The target was a DUF2917 domain-containing protein from Burkholderiales.

Target sequence: MKDHSDTHPTVRRMLWLPAGRISRLNGRARLRVTRGLIWLTVDGQLDDHMLSVGERFTLHRGDHAMLQALDATAGLEIVEPAPAGWPRRLLAMLRGVERRLAGATS

Starting nanobody, numbered sequentially along the chain: QVQLVESGGGLVQAGDSLRLSCAASGRTDSIILMGWFRQAPGKERERVASIITSTGSTDYADSVKGRFTISRDNAKRTLYLQMNTLKPEDTAVYYCAAKEPFSRLYWGQGTQVTVSS

Predicted starting complex, target first:
């Protein structure tokens, strides 16, 4: 396999916010407004951001952001790191090995 | 609690300049950001330019950078948009907007700008 595993895989999702609705988004992400108007703040930063359709914003690791839909339902495309997998895949592999039980009953 | 009234729109030719004004009245002391937005027929309203009232920091949409200038006259409570080198693509209703913290925007009624080629 190629060494693309050094770059964390990302997922893309759509978020719809009804007018006035506030949502939080934490950590690394790239945003693009697909509909409506968004008010965006990042904790610890003084500037507020107003974004309209087609505009983008980048959140970095450790950022804590608040998003508010203004006036109308807003849409956003969000690209963020894939969540870390649980060890279920490891446990499934271990269960496969364990199913080769030594025990025929004697 | 805040009223916004735009003026200065009109019909101009490509390459012309136009200056929009937005007079703010009422309780304006809590406004943290003002801006100009525009809406062309069949399109969503888009941000053109914005200004943070406490710092004077400005921001512009890519499509207007270098051509448009937002400014504010605090004494007159007036927001301006100087539009230079106008293009047919700038044709829209232009709206003034103001924001208080954690609230929706206040909007004006809009002023039509039409740019013919």
């Amino acid at each position: 396999m190629k060494d693309h595993s050094d770059t964390h895989p990302t997922v893309r999702r759509m978020l719809w916010l009804p007018a006035g609705r506030i949502s939080r988004l934490n950590g690394r992400a790239r945003l693009r407004v697909t509909r409506g108007l968004i008010w965006l703040t990042v904790d610890g930063q003084l500037d507020d951001h107003m974004l309209s359709v087609g505009e983008r914003f980048t959140l970095h690791r450790g950022d804590h952001a608040m998003l508010q839909a203004l006036d109308a339902t807003a849409g956003l495309e969000i690209v963020e790191p894939a969540p870390a997998g649980w060890p279920r895949r490891l446990l499934a592999m271990l269960r496969g090995v364990e199913r080769r039980l030594a025990g025929a009953t004697s | 609690q805040v009223q916004l009234v735009e003026s200065g729109g009109g019909l101009v030719q490509a390459g012309d300049s136009l200056r929009l004004s937005c007079a703010a009245s009422g309780r304006t002391d809590s406004i943290i950001l003002m801006g100009w937005f525009r809406q062309a027929p069949g399109k969503e309203r888009e941000r053109v330019a914005s200004i943070i009232t406490s710092t004077g920091s400005t921001d512009y949409a890519d499509s207007v950078k270098g051509r448009f200038t937002i400014s504010r006259d605090n004494a007159k409570r007036t927001l301006y948009l100087q539009m230079n080198t106008l293009k047919p693509e700038d044709t829209a209703v232009y709206y003034c907007a103001a924001k208080e913290p954690f609230s929706r925007l206040y909007w004006g009624q809009g002023t039509q700008v039409t740019v013919s080629s």

All structures and binding outcomes described here came from computation, and none was measured.

## Design 1

Lys99Gly/Leu105Lys ranked lower than the starting nanobody. In the original CDR3 loop, Lys99 lay against the target's Trp39 and Leu70, and Leu105 against its Met50 and Leu70. The variant had no reliable binding pose. Removing one side chain and putting a charge on the other plausibly disrupted this nonpolar packing.

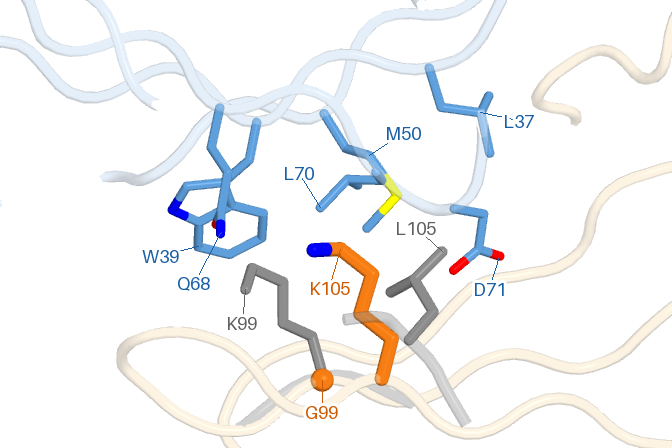
Lys99Gly/Leu105Lys overlaid on the earlier pose, with old side chains gray, new ones orange, and target residues including Trp39, Met50 and Leu70 blue. Each close-up shows one of several predicted models, with close polar atoms joined by dashes; some don't hold up in repeat predictions, and the text doesn't count them.

## Design 2

Ile32Ala/Leu105Tyr was predicted to be deleterious. Ile32, in CDR1, had rested on the target's Trp39. Alanine offers an indole ring little surface, and tyrosine is bulkier and more polar than leucine. Either might explain why the model could not place this design confidently.

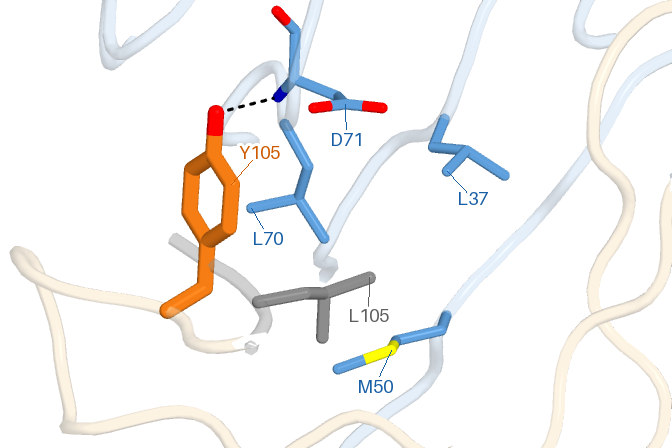
Leu105Tyr beside target Leu37, Met50, Leu70 and Asp71.

## Design 3

The Lys99Asp/Ser103Thr pair was expected to hurt binding. Ser103, in CDR3, had only grazed the target's Gln68 and Leu70. No dependable pose emerged, perhaps because aspartate reversed the charge at 99 and lacked the methylene chain that lysine laid against target Trp39.

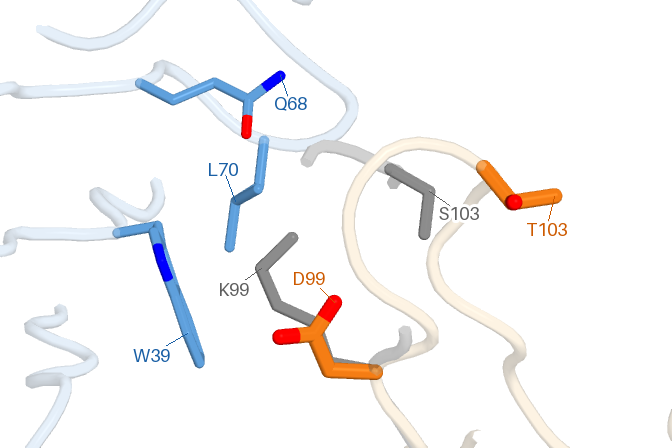
Lys99Asp/Ser103Thr superimposed on the earlier pose, near target Trp39, Gln68 and Leu70.

## Design 4

Lys99Arg/Leu105Val also ranked lower, and its placement was uncertain. Both mutations were conservative, but arginine ends in a broad, flat group and valine has less reach than leucine. Preserving charge and hydrophobicity was apparently not enough around the target's Trp39, Met50 and Leu70.

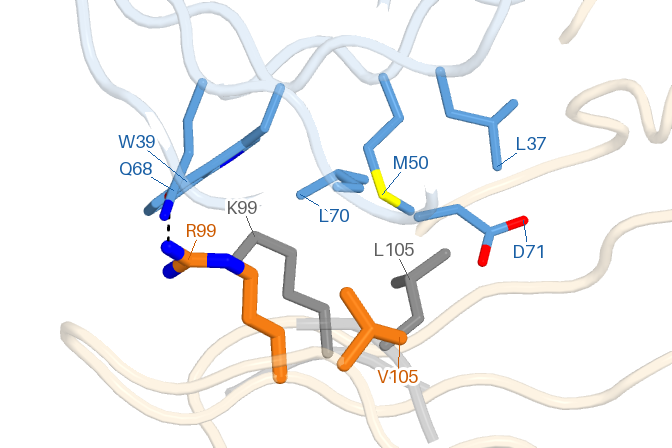
Lys99Arg/Leu105Val with target Trp39, Met50, Gln68 and Leu70.

## Design 5

For Lys99Thr/Phe102Leu, the predicted effect was deleterious. Phe102, in CDR3, had leaned on the target's Met66, a pairing in which an aromatic ring can interact favorably with sulfur. The design gave up this ring and shortened residue 99, and without a trustworthy pose the two effects could not be separated.

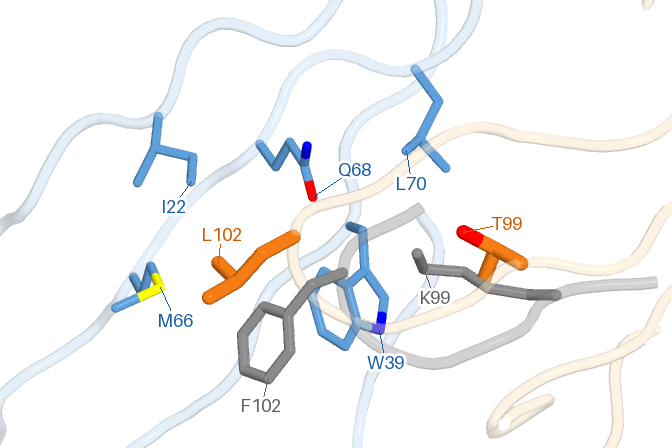
Lys99Thr/Phe102Leu near target Trp39, Met66 and Leu70.

## Design 6

Leu33Phe/Arg104Lys was predicted to be roughly neutral. Phe33, in CDR1, covered the target's Trp39 and Met50 as leucine had. In CDR3, Arg104 had skimmed target Asp71, whereas Lys104 settled against Ala19 and Gly20.

Binder Ile52, in CDR2, also reached Trp39. Possibly offsetting these gains, framework Phe37 left target Met50, and framework Glu44 and Arg47 lost backbone hydrogen bonds with target Gly36 and Ser52, respectively. The starting nanobody remained the current lead.

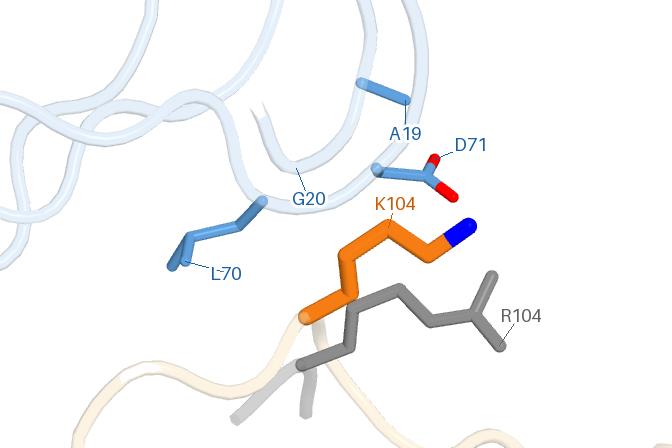
Arg104Lys among target Ala19, Gly20, Leu70 and Asp71.

## Design 7

Leu33Glu/Ser103Asp ranked below the current lead and yielded no credible pose. Glutamate put a carboxylate where leucine had met the target's Trp39 and Met50, a site where shedding water would probably be costly. The added negative charges may also have suited the target's aspartate-bearing loops poorly.

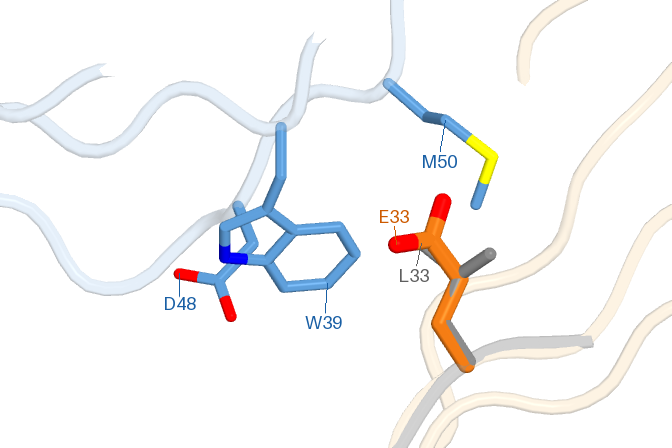
Leu33Glu laid onto the earlier pose, beside target Trp39, Asp48 and Met50.

## Design 8

Ile32Val/Leu105Trp was expected to hurt. It trimmed the side chain touching target Trp39 and greatly enlarged the one touching Met50 and Leu70. Lost packing or crowding could have been responsible, but the modelled complex was too uncertain to tell.

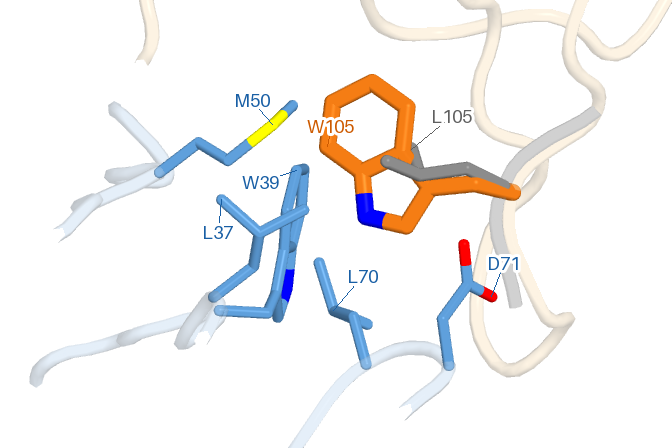
Leu105Trp overlaid on the earlier pose, with target Leu37, Trp39, Met50 and Leu70.

## Design 9

With Ser103Phe/Leu105Asn, the nanobody ranked lower and lacked a well-defined pose. Asparagine is close to leucine in size, but its polar amide seemed a poor partner for the target's Met50 and Leu70. The effect of a large ring at the peripheral position 103 was unresolved.

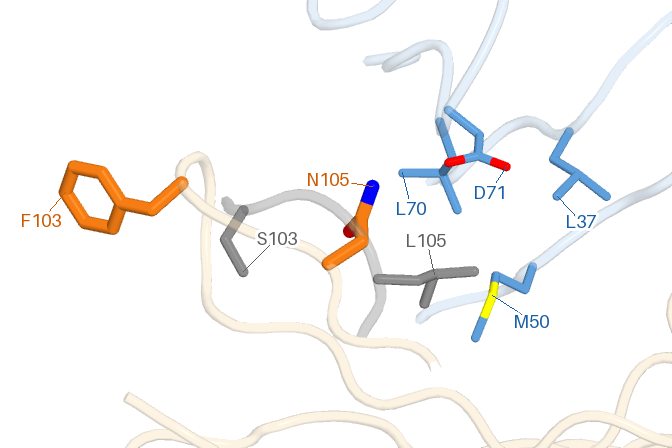
Ser103Phe/Leu105Asn near target Leu37, Met50, Leu70 and Asp71.

## Design 10

Leu33Tyr/Ile52Thr/Leu105Ile ranked higher and became the current lead. Tyr33 kept the contacts with target Trp39 and Met50, now through an aromatic ring. Ile52 had pressed against the target's Asp47, while Thr52 only brushed the Leu46–Asp48 loop, and nearby binder Thr55 gained contact with Leu46. Ile105 retained target Leu70 but lost Met50.

Broader packing at 33, or a more polar neighbor for the acidic loop, may have supplied the predicted gain, though no mutation could be credited alone.

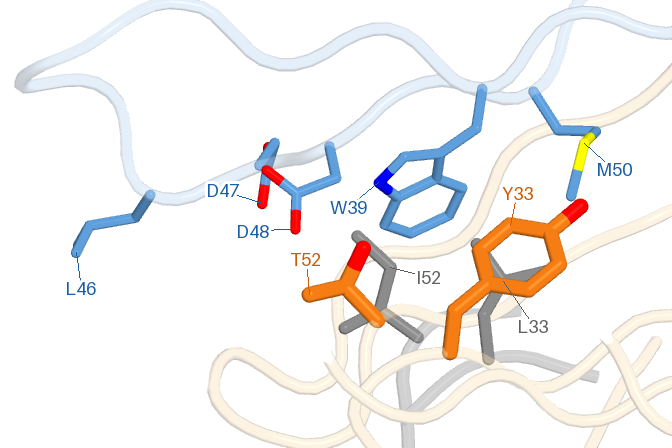
Leu33Tyr/Ile52Thr with target Trp39, Leu46, Asp47, Asp48 and Met50.

## Design 11

Tyr33Trp/Pro101Asp/Ile105Phe was predicted to be deleterious relative to the new lead. Trp33 still met the target's Trp39 and Met50, Phe105 added Met50 to its Leu70 contact, and neither residue at 101 engaged the target consistently. The contacts did not explain the decline, although losing proline might have loosened CDR3.

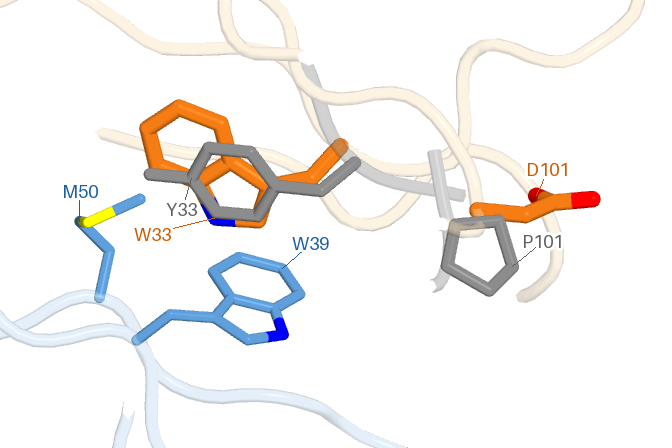
Tyr33Trp/Pro101Asp with target Trp39 and Met50.

## Design 12

Tyr33Met/Ser57Phe/Ile105Glu ranked far lower, with no reliable pose. Ser57, in CDR2, had been hydrogen-bonded to the target's Asp47, a role that phenylalanine's ring cannot fill. The design also removed the aromatic ring from target Trp39 and introduced a charge where isoleucine had touched Leu70, so several liabilities probably coincided.

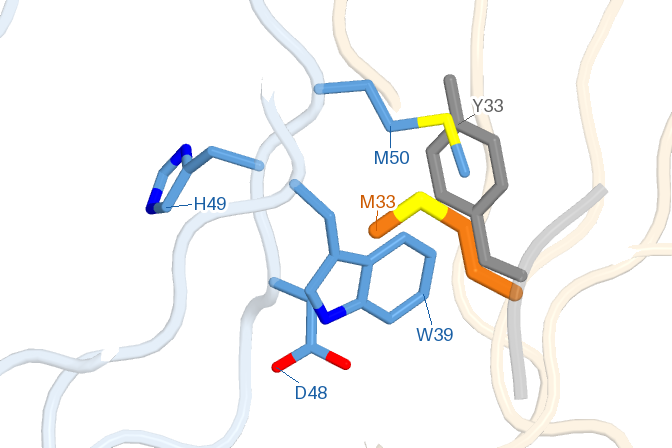
Tyr33Met beside target Trp39, Asp48, His49 and Met50.

## Design 13

Tyr33Leu/Ser57Ile/Ile105Tyr was expected to hurt badly, and the model found no convincing placement. Leu33 had supported a pose in the starting nanobody, so suspicion fell more on the other mutations. Ile57 had no side-chain donor for target Asp47, and Tyr105 had already appeared in the lower-ranked design 2.

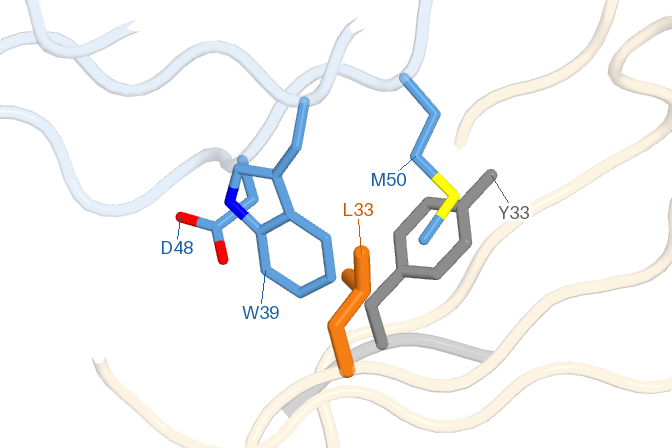
Tyr33Leu near target Trp39, Asp48 and Met50.

## Design 14

The prediction for Thr52Lys/Lys99Ile was strongly deleterious. Lys52 formed a salt bridge with target Asp48, and binder Tyr33 gained a hydrogen bond to that residue's backbone. However, Lys99 had packed against target Trp39 and Leu70 and, in the current lead, hydrogen-bonded to Gln68, whereas Ile99 touched only Met50.

Tyr33 also left Trp39, and binder Glu44 and Thr55 lost their packing against target Arg35 and Leu46, respectively. The new polar bonds apparently could not compensate for these losses.

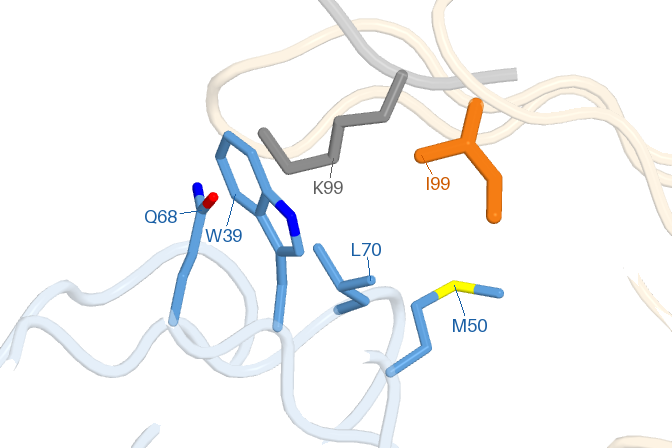
Lys99Ile among target Trp39, Met50, Gln68 and Leu70.

## Design 15

Ser57His/Ile105Leu was predicted to be beneficial and replaced the current lead. His57 packed against the target's Asp47, where serine had made a hydrogen bond. The restored Leu105 again spanned target Met50 and Leu70, perhaps because leucine branches farther from the backbone than isoleucine. Either change could have contributed.

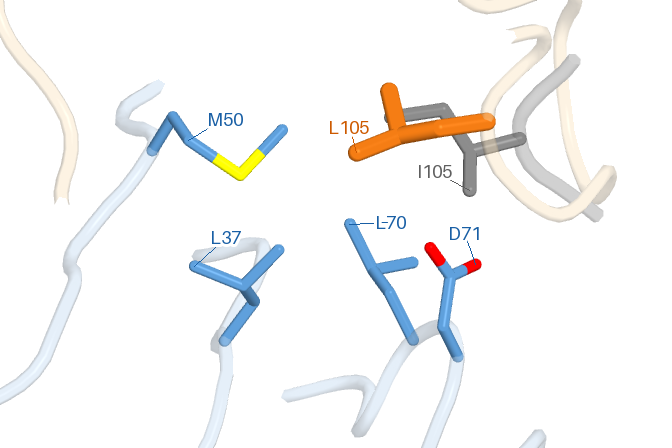
Ile105Leu with target Leu37, Met50, Leu70 and Asp71.

## Design 16

Lys99Asn/Leu105His ranked far below the current lead, and its binding geometry could not be established. Both mutations put polar groups where aliphatic carbon had met the target's Trp39, Met50 and Leu70, which probably left that hydrophobic surface poorly matched.

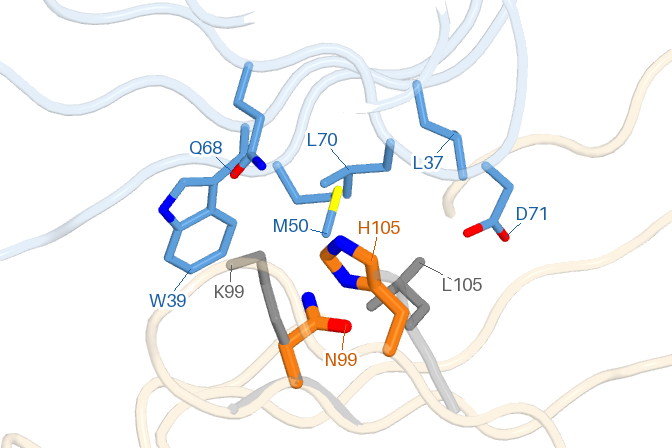
Lys99Asn/Leu105His superimposed on the earlier pose, near target Trp39, Met50 and Leu70.

## Design 17

Thr52Asn/Arg104Lys was expected to help and was carried forward as the current lead. Thr52 had made only glancing contact with target Asp47 and Asp48, but Asn52 hydrogen-bonded to Asp47. Arg104 had lightly touched target Ala19, Leu70 and Asp71, and Lys104 just Asp71.

Asparagine's amide, a good donor for a carboxylate, was the likelier source of the gain, since Arg104Lys had also been part of the neutral design 6. It was not tested alone, however.

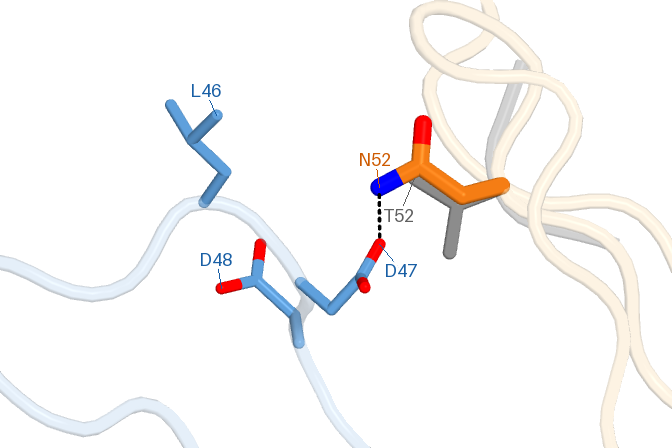
Thr52Asn beside target Leu46, Asp47 and Asp48.

## Design 18

His57Lys/Lys99Phe ranked much lower. In the current lead, His57 both packed against and hydrogen-bonded to target Asp47; Lys57 kept the packing and formed a salt bridge. Phe99 reached target Met50 and Leu70 as well as lysine's partner, Trp39. Binder Phe102 gained packing on target Ile22 and Met66, and framework Trp107 on Asp71.

Meanwhile, binder Thr55 lost its hydrogen bond to Asp47, and Leu105 lost Met50. These losses may have mattered, but the contacts did not readily explain so large a drop.

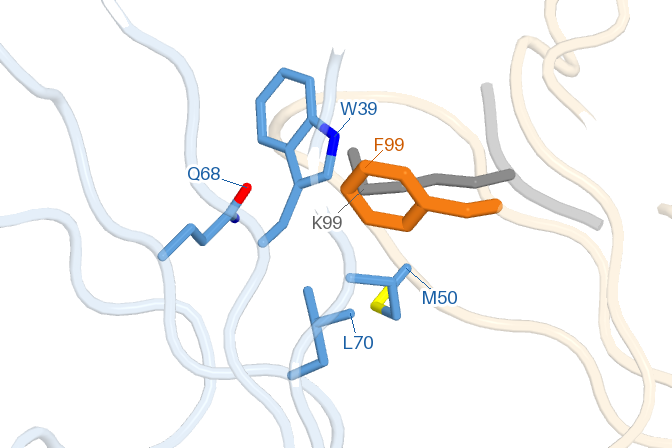
Lys99Phe with target Trp39, Met50, Gln68 and Leu70.

## Design 19

Tyr33Phe/Lys99Arg was predicted to be deleterious. Phe33 preserved the packing on target Trp39 and Met50, while Arg99 kept Trp39, added Leu70 and hydrogen-bonded to Gln68. The contacts offered no clear reason for the decline, which could have reflected the missing tyrosine hydroxyl, arginine's bulk, or both.

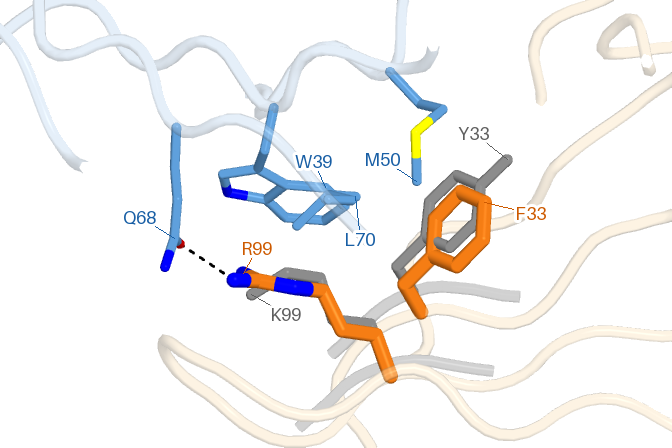
Tyr33Phe/Lys99Arg near target Trp39, Met50, Gln68 and Leu70.

## What the predictions favor

Design 17 was the best overall, ranking far higher than the starting nanobody, with a confidently predicted interface. Its net mutations were Leu33Tyr/Ile52Asn/Ser57His/Arg104Lys.

Final sequence: QVQLVESGGGLVQAGDSLRLSCAASGRTDSIIYMGWFRQAPGKERERVASINTSTGHTDYADSVKGRFTISRDNAKRTLYLQMNTLKPEDTAVYYCAAKEPFSKLYWGQGTQVTVSS

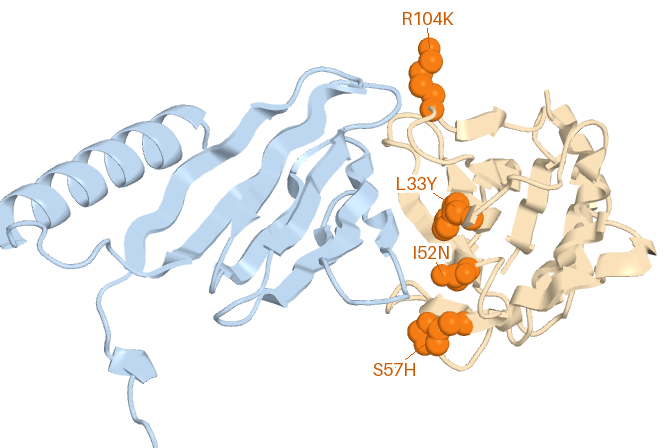
The final complex, with the target pale blue, the binder pale orange, and side chains that differ from the start as orange spheres.

The predictions favored close nonpolar packing over the target's Trp39, Met50 and Leu70. Binder Ile32, Tyr33 and Lys99 covered Trp39, Tyr33 also met Met50, and Leu105 spanned Met50 and Leu70. Tyrosine at 33 and a medium-sized aliphatic residue at 105 fared best. Every design that replaced Lys99 ranked lower, although each also carried another mutation.

At the target's acidic loop, the predictions favored polar hydrogen-bond donors, with binder Asn52, Thr55 and His57 converging on Asp47. Lysine at 52 or 57 made salt bridges, but only in designs that also lost Lys99 and ranked far lower.

The unmutated framework completed the modelled interface. Binder Phe37 packed against target Leu37 and Met50, Glu44 engaged Arg35 and the Gly36 backbone, Arg47 bonded with Met50, Ser52 and Glu55, and Trp107 touched Leu37 and hydrogen-bonded to Asp71.

With the caution that mutations were always tested in combination, the predictions argued against replacing Lys99, shrinking Ile32, putting an acid at 33, using hydrophobic residues at 57, or placing charged, polar or aromatic side chains at 105.